Client: The target is a bacterial dinitrogenase iron-molybdenum cofactor biosynthesis domain-containing protein: MKIAITAETSQGLDSQVAQHFGHAPYFILVDIEDGAVTATRDIANPFAEAHQPGEIPEFIRQQNAEVMLSGGMGGRAIEFFTQAGIKTATGATGTVRESLEKYLGGTLVAAAPCAESVAHGHG

The starting antibody Fv, with heavy (HC) and light (LC) chains each numbered sequentially, is: VH: DVQLQESGPGLVKPSQSLSLTCSVTGYSIDKFQALNWIRQFPGNKLEWMGYILFSGKTYYNPSLKNRVSITRDTSKNQFFLKLNSVTAEDTARYYCTRTYENDNYWGQGTLVTVSA VL: DIVMTQSQKFMSTSVGDRVSITCKASQNVGLGLAWYQQKPGQSPKLLIYSATNRATGVPDRFTGSGSGTDFTLTINNMKSEDLADYFCQQNGPNYSTFGAGTKLELK

Predicted complex (target, then binder):
Amino acid sequence: MKIAITAETSQGLDSQVAQHFGHAPYFILVDIEDGAVTATRDIANPFAEAHQPGEIPEFIRQQNAEVMLSGGMGGRAIEFFTQAGIKTATGATGTVRESLEKYLGGTLVAAAPCAESVAHGHG
Amino acid sequence: DVQLQESGPGLVKPSQSLSLTCSVTGYSIDKFQALNWIRQFPGNKLEWMGYILFSGKTYYNPSLKNRVSITRDTSKNQFFLKLNSVTAEDTARYYCTRTYENDNYWGQGTLVTVSA
Amino acid sequence: DIVMTQSQKFMSTSVGDRVSITCKASQNVGLGLAWYQQKPGQSPKLLIYSATNRATGVPDRFTGSGSGTDFTLTINNMKSEDLADYFCQQNGPNYSTFGAGTKLELK
């Protein structure tokens, strides 16, 4: 599977997870096969400084990501990924490696696609 | 298929340590997953005790304070529970579990009785 | 410290019924909620993860709903093999807690 993770730096699996999807300077793309990393690719976010709604989610879809992990993510981005069949999870902290472990271990859960999750402080 | 099997003593005396082994077959524990210990008390209440991740990092239920430790041996494909200073309240069926994405596997559980 | 409350310890039902089991979290857990089924003499089995997603091999008569603090497991067209204990679990990155369970019984 291919998983995208927001990152503050370009250090592969050792990158710190970015806490805001829309302003993350990097995305780390990770290929997982049979429970092991088979490839990583660090990508600069071309929209980190400024973006219109849907630009960043469409960029991620074009990378063939199946999952988008971030520290936080807005409701519109979650709705875009839901419509595109891309799984999302928020609450990622620490390194990209640590966030992958928690996600794949079932302890980093899907983000709610409505404004209610943002209003209650999980988003 | 992934299978988990708990083993260890069924009877432990108060103030001693409880030690259990989970043997895993059908999947390497040296890969991404969460490996948990969960216990079920008389009366069916479930309690998550902690997990160990692929990196070896552990997380524990705060209610167990520093009594619990989880370790692993990747060369034997086993992980372990140690619970110190047990009392009769620790009498339960102890399960080991494995989670990877949406897959969730439980052992059959082993009954541990804490009695003088 | 997140407490999961299943207000109904027992529920009486009949084959063919629509059954709803509720679970309330003491804090907002987003979609971080799982449902488990446990039949007598068996280990718990995952039914629903992330509040709404059926685990592999779970019949489509089981549906999960809710987010935040209020969650429901619904069984449509209840069958005799569905007589079991049902547990909710909040599953966060650092720790997890279970509800006390709901037992489905025949009327």
């Amino acid at each position: 599977m291919k998983i995208a993770i927001t990152a503050e730096t370009s250090q592969g699996l050792d990158s710190q997870v970015a806490q805001h999807f829309g302003h993350a300077p990097y995305f780390i793309l990770v290929d997982i096969e049979d429970g092991a990393v088979t490839a990583t690719r660090d990508i600069a976010n071309p929209f980190a400084e400024a973006h219109q709604p849907g630009e960043i989610p469409e960029f991620i879809r074009q990378q063939n990501a199946e999952v988008m992990l971030s520290g936080g993510m807005g409701g519109r981005a979650i709705e875009f990924f839901t419509q595109a069949g891309i799984k999302t999870a928020t609450g990622a902290t620490g390194t990209v490696r640590e966030s992958l472990e928690k996600y794949l271990g079932g302890t980093l859960v899907a983000a709610a696609p409505c404004a209610e999750s943002v209003a209650h402080g999980h988003g | 298929d992934v299978q988990l099997q708990e083993s260890g003593p069924g009877l432990v005396k108060p103030s001693q340590s409880l030690s259990l082994t989970c043997s895993v077959t059908g999947y390497s524990i040296d890969k991404f997953q969460a490996l948990n210990w969960i216990r079920q008390f008389p009366g069916n209440k479930l309690e998550w005790m902690g997990y160990i991740l692929f990196s070896g990092k552990t997380y524990y239920n705060p209610s167990l304070k520093n009594r619990v430790s989880i370790t692993r041996d990747t060369s034997k494909n086993q992980f372990f529970l140690k619970l110190n200073s047990v009392t009769a309240e620790d009498t339960a069926r102890y399960y080991c579990t494995r989670t990877y994405e949406n897959d969730n596997y439980w052992g059959q559980g082993t009954l541990v009785t804490v009695s003088a | 410290d997140i407490v999961m409350t299943q207000s109904q310890k027992f529920m009486s039902t009949s084959v063919g019924d629509r059954v709803s089991i509720t679970c309330k979290a003491s804090q907002n857990v987003g979609l971080g909620l799982a449902w488990y089924q446990q039949k007598p003499g068996q280990s718990p089995k995952l039914l629903i993860y992330s509040a709404t997603n059926r685990a592999t091999g779970v019949p489509d008569r089981f549906t999960g709903s809710g987010s935040g603090t209020d969650f429901t497991l619904t069984i449509n067209n209840m069958k005799s093999e569905d007589l079991a204990d049902y547990f909710c679990q909040q599953n966060g990155p650092n720790y997890s807690t279970f509800g006390a369970g709901t037992k489905l019984e025949l009327k």

Consultant: All structures and binding effects here are computed predictions, not measurements.

Client: HC Y100, in CDR-H3, rests against target G35 and L104. Does Y100V strengthen binding?

Consultant: No, predicted binding gets far weaker, and the mutant has no reliable placement on the target. Valine is probably too short to span the loop at G35 and the helix at L104.

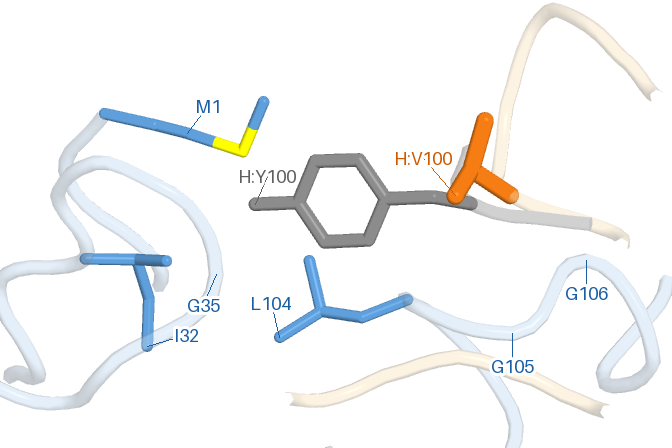
HC Y100V near target G35 and L104, with the old side chain gray, the new one orange and target residues blue. Only one of the repeated predictions is pictured each time, with dashes for its possible hydrogen bonds; the text counts only contacts that most of the models share.

Client: HC F32, in CDR-H1, contacts target I32, G35, V37, L100, E101 and L104, with a backbone hydrogen bond to G35. Does F32Y reduce affinity?

Consultant: No, predicted affinity increases, making this the running best. Tyrosine keeps those contacts except I32. Its ring likely suits this largely hydrophobic patch, though no new bond explains the gain.

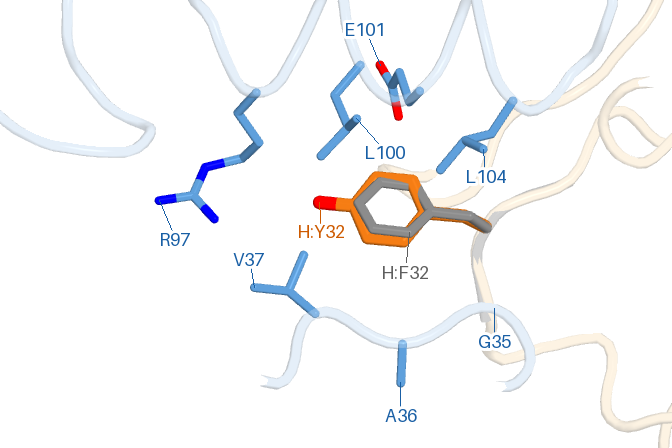
HC F32Y among target G35, V37, L100, E101 and L104.

Client: HC E101, in CDR-H3, touches target M1 and Y103 and bonds to L104 backbone to backbone. Does E101L bind better or worse than the running best?

Consultant: Better; predicted binding improves, so we carry it forward. Leucine keeps the backbone bond and lies against target Y103 and L104, nonpolar neighbors that probably prefer it to a charge. HC K57 also gains a salt bridge to target E98.

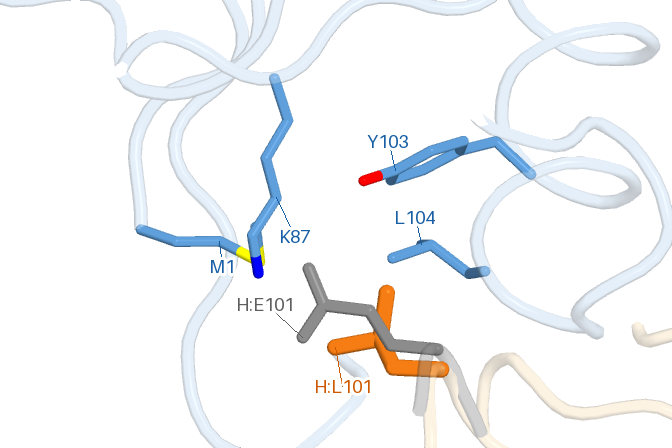
HC E101L beside target M1, Y103 and L104.

Client: LC G32, in CDR-L1, grazes target V109. Would G32S strengthen the grip?

Consultant: No, predicted binding stays roughly where it is, so we keep glycine. Serine meets V109 more fully, but a small polar group presumably gains little against valine.

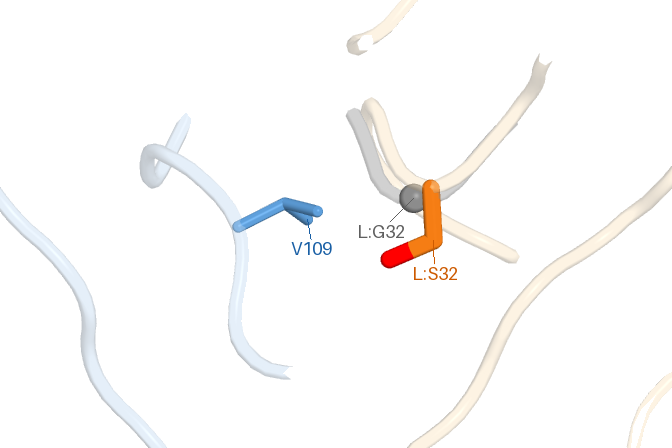
LC G32S beside target V109.

Client: HC F54, in CDR-H2, only brushes target E101. Before I put F54Y on the order sheet, does it hurt binding?

Consultant: No, it's predicted to be essentially neutral, and F54 stays. Tyrosine's contact is just as faint, suggesting the hydroxyl finds little to do.

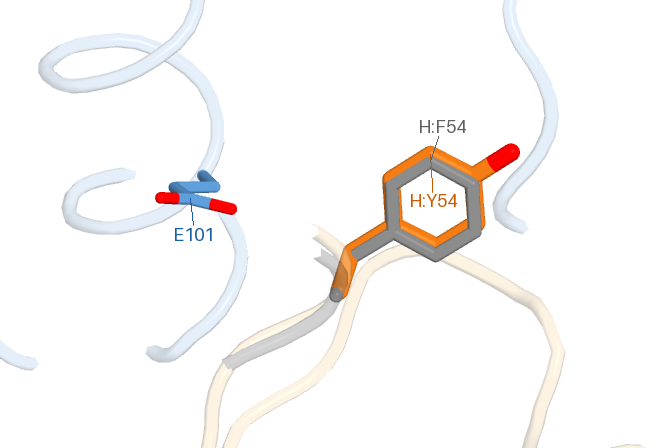
HC F54Y near target E101.

Client: HC Y32 covers the hydrophobic patch, F54 skims target E101, and T99 in CDR-H3 meets target G105. Does HC Y32R/F54S/T99V strengthen binding?

Consultant: No, predicted binding gets far weaker, with no dependable binding position, so we drop it. Putting charged arginine among target V37, L100 and L104 is a plausible cause, but the mutations aren't separated.

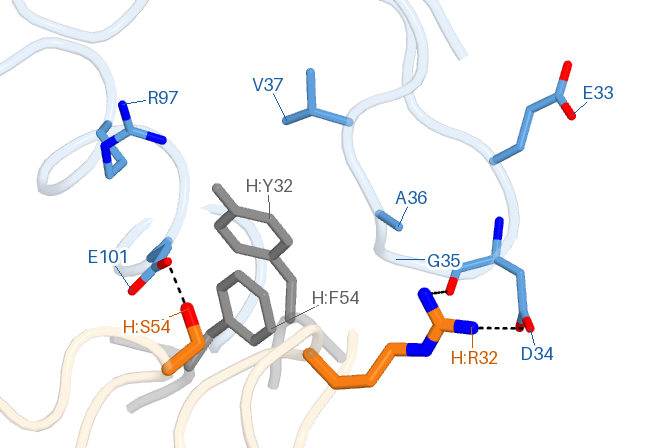
HC Y32R/F54S near target G35, V37, R97 and E101.

Client: HC T99 touches target G105, HC N104 has no lasting contact, and LC N91 grazes target G106, T107 and V109. Does HC T99V/N104E with LC N91K reduce affinity?

Consultant: No, predicted affinity increases, and all three enter the running best. The contacts are essentially unchanged, so they don't explain it. Valine may sit more comfortably against G105 without threonine's hydroxyl, but no single mutation can take the credit.

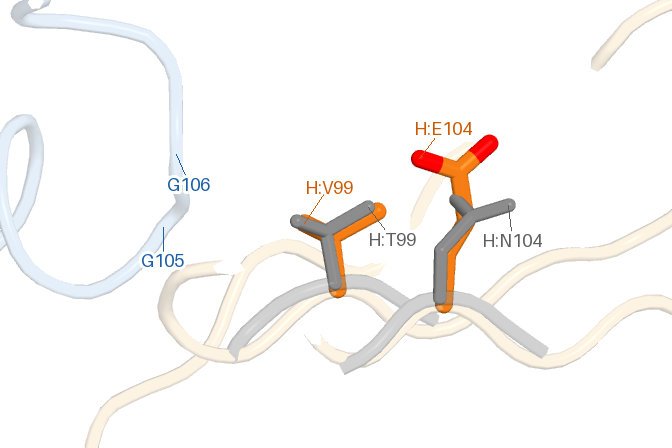
HC T99V/N104E with target G105 and G106.

Client: HC L53, in CDR-H2, leans on target E101. I'm considering ordering L53I; is it better or worse than the running best?

Consultant: Worse; predicted binding drops sharply, so leucine stays. Isoleucine still touches target E101, and HC F54 now does so more firmly, leaving no lost contact to blame. Branching next to the backbone may fit poorly here.

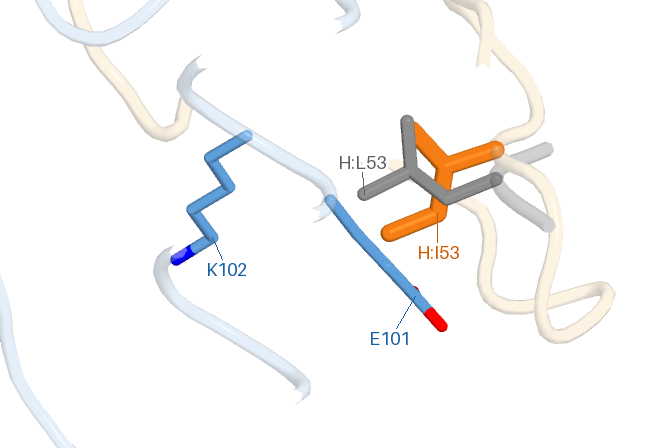
HC L53I beside target E101 and K102.

Client: LC A55, in CDR-L2, makes no consistent target contact. Would A55H strengthen the grip?

Consultant: No, predicted binding stays about level, and we leave it out. Histidine makes no steady contact either, probably because the position is too far away.

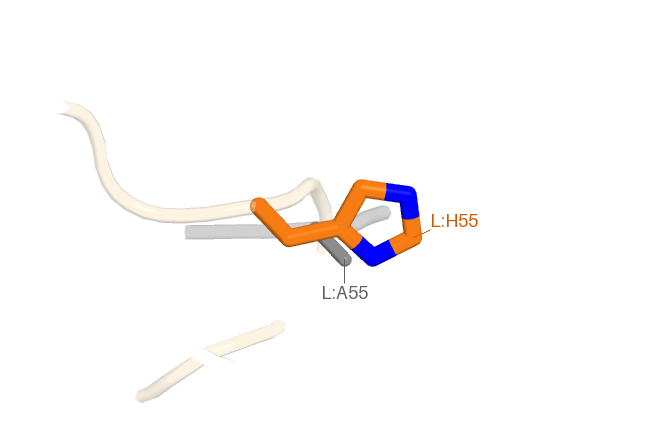
HC and LC aside from the mutated site are not the focus of this close-up of LC A55H, which has no target residue near enough to draw.

Client: HC Y100 still lies against target G35 and L104. Before I order Y100R, does it hurt binding?

Consultant: Yes, predicted binding suffers badly, so we keep tyrosine. Arginine only skims target D34, G35 and L104, and HC V99 loses its contact with target G105. With valine also faring poorly, the site seems to need a broad ring rather than mere length or hydrophobicity.

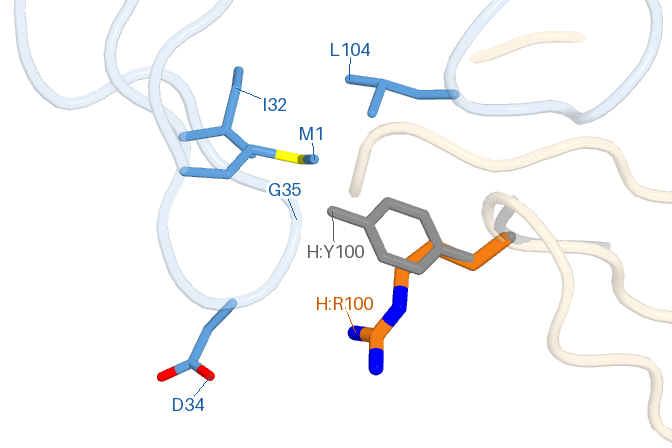
HC Y100R near target D34, G35 and L104.

Client: LC L31, in CDR-L1, contacts target A110 and A112. Does L31I strengthen binding?

Consultant: No, predicted binding stays about the same, and L31 remains. Isoleucine keeps A110 but loses A112, suggesting this loop doesn't demand a precise fit.

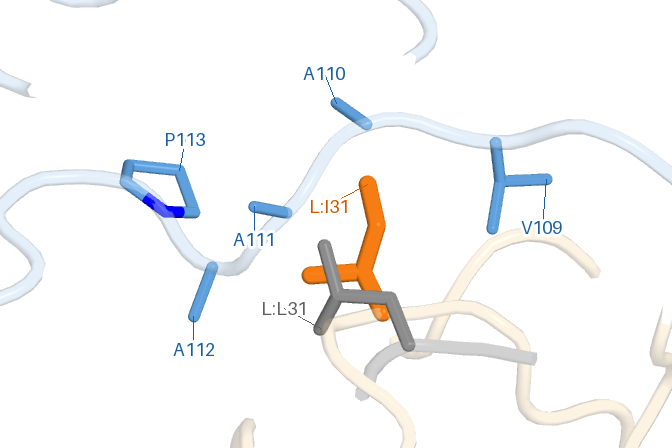
LC L31I along target A110 and A112.

Client: HC Y27, in CDR-H1, brushes target D34 and G35, HC A34 sits against target G105, and HC F54 grazes target E101. Does HC Y27D/A34V/F54Y reduce affinity?

Consultant: Yes, predicted affinity falls steeply, and we discard the mutant. HC D27 puts a negative charge near target D34, V34 still meets G105, and Y54 gains contact and a backbone hydrogen bond with E101. HC K31, L53 and K57 add contacts, but HC Y51 loses its hydrogen bond to target T107. Since F54Y alone looks neutral, repulsion from D27 or crowding by V34 is the likelier cause.

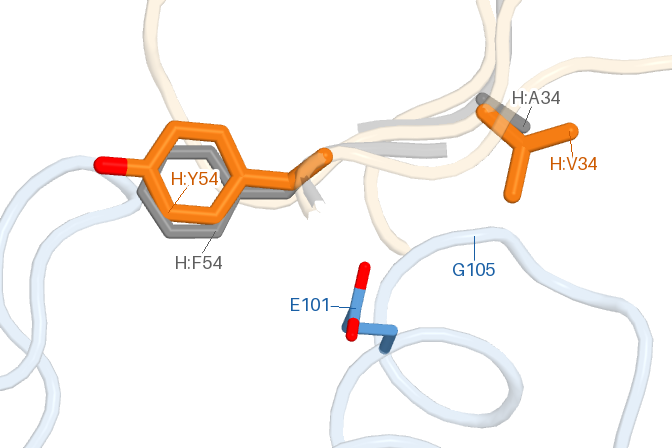
HC A34V/F54Y with target G105 and E101.

Client: HC Y32 touches target G35, V37, L100, E101 and L104. Would Y32V bind better or worse than the running best?

Consultant: Worse; predicted binding drops a long way, so Y32 stays. Valine keeps the backbone bond and touches G35 and L104, but no longer reaches V37, L100 or E101. HC F54 settles against target E101, apparently without making up for the missing ring.

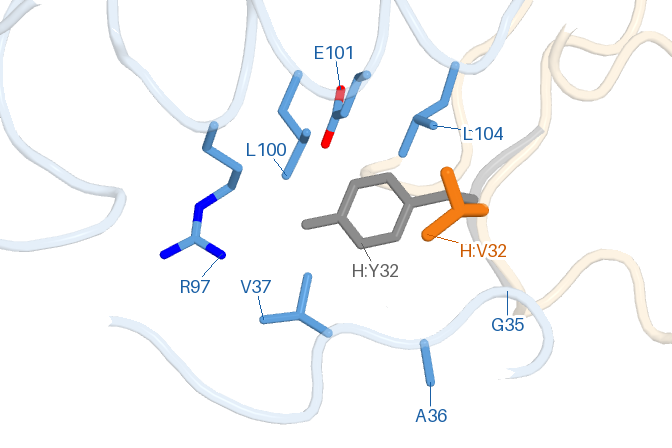
HC Y32V facing target G35, V37, L100, E101 and L104.

Client: HC K31, in CDR-H1, forms a salt bridge with target D34, hydrogen-bonds to its backbone and touches G35. Would K31L strengthen the grip?

Consultant: No, predicted binding hardly moves, and we retain lysine. Leucine gives up the bonds to D34 and rests on target G35 and A36. Either that compensates, or the salt bridge contributes little.

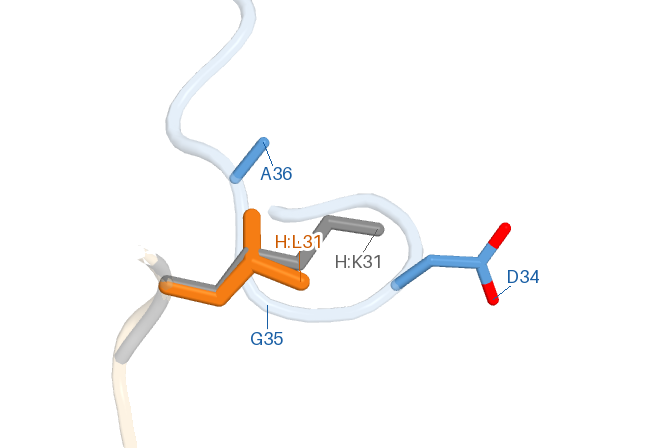
HC K31L beside target D34, G35 and A36.

Client: HC L53 contacts target E101, while LC G32 and G92 lightly touch target V109 and T107, respectively. Before I order HC L53V with LC G32S/G92P, does it hurt binding?

Consultant: Yes, predicted binding suffers, so the running best stands. V53 still touches E101, S32 meets V109 and P92 grazes T107, but LC P93 loses contact with target K102. G32S alone looks neutral, so suspicion falls on valine, which branches like isoleucine, or on proline reshaping CDR-L3.

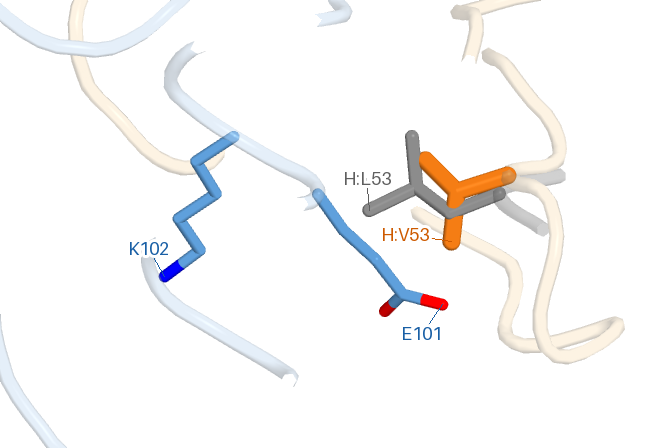
HC L53V beside target E101 and K102.

Client: HC Y59, in CDR-H2, and LC N94, in CDR-L3, both hydrogen-bond to target K102, and HC Y100 spans target G35 and L104. Does HC Y59D/Y100M with LC N94Q strengthen binding?

Consultant: No, predicted binding gets far weaker, and we set it aside. D59 and Q94 make no lasting contact, and M100 touches only L104. LC P93 also loses target K102, and HC Y51 its bond to target T107. Losing the hold on K102 and the ring at HC 100 could both matter.

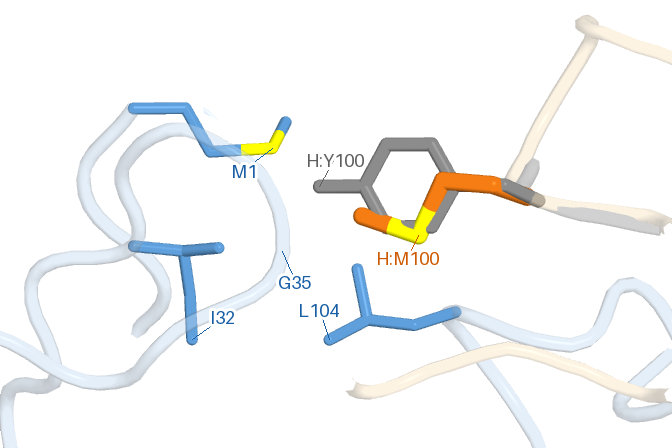
HC Y100M near target G35 and L104.

Client: Which design comes out best overall?

Consultant: The one with HC F32Y/T99V/E101L/N104E and LC N91K. It has a confidently modelled interface and is predicted to bind far better than the starting design: VH: DVQLQESGPGLVKPSQSLSLTCSVTGYSIDKYQALNWIRQFPGNKLEWMGYILFSGKTYYNPSLKNRVSITRDTSKNQFFLKLNSVTAEDTARYYCTRVYLNDEYWGQGTLVTVSA VL: DIVMTQSQKFMSTSVGDRVSITCKASQNVGLGLAWYQQKPGQSPKLLIYSATNRATGVPDRFTGSGSGTDFTLTINNMKSEDLADYFCQQKGPNYSTFGAGTKLELK

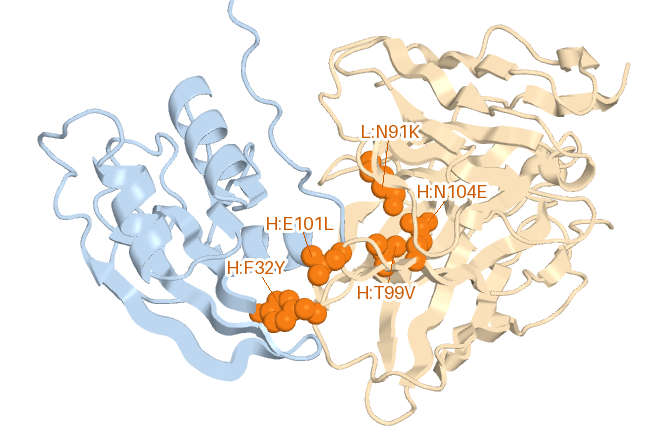
The final complex, with the target pale blue, the binder pale orange and side chains that differ from the start as orange spheres.

Client: What does this target want from a binder?

Consultant: The predictions favor aromatic rings at HC 32 and 100, tyrosine at both, covering the surface around target G35, V37, L100 and L104. They favor leucine over glutamate at HC 101, beside target M1, Y103 and L104, and leucine at HC 53 against target E101.

Around that core, the best model has compact HC A34 and V99 against target G105, with HC V99, HC E104 and LC K91 supported only as a set. Polar contacts join HC Y51 to target T107, HC S55 to E101, HC K57 to E98, and HC Y59 and LC N94 to K102, though none is tested alone.

The predictions argue against small or charged replacements for the two central rings, and against branching next to the backbone at HC 53. More tentatively, avoid an acid near target D34 and mutations that release target K102. HC 31 and 54 and LC 31, 32 and 55 tolerate the single mutations tried, with no predicted gain.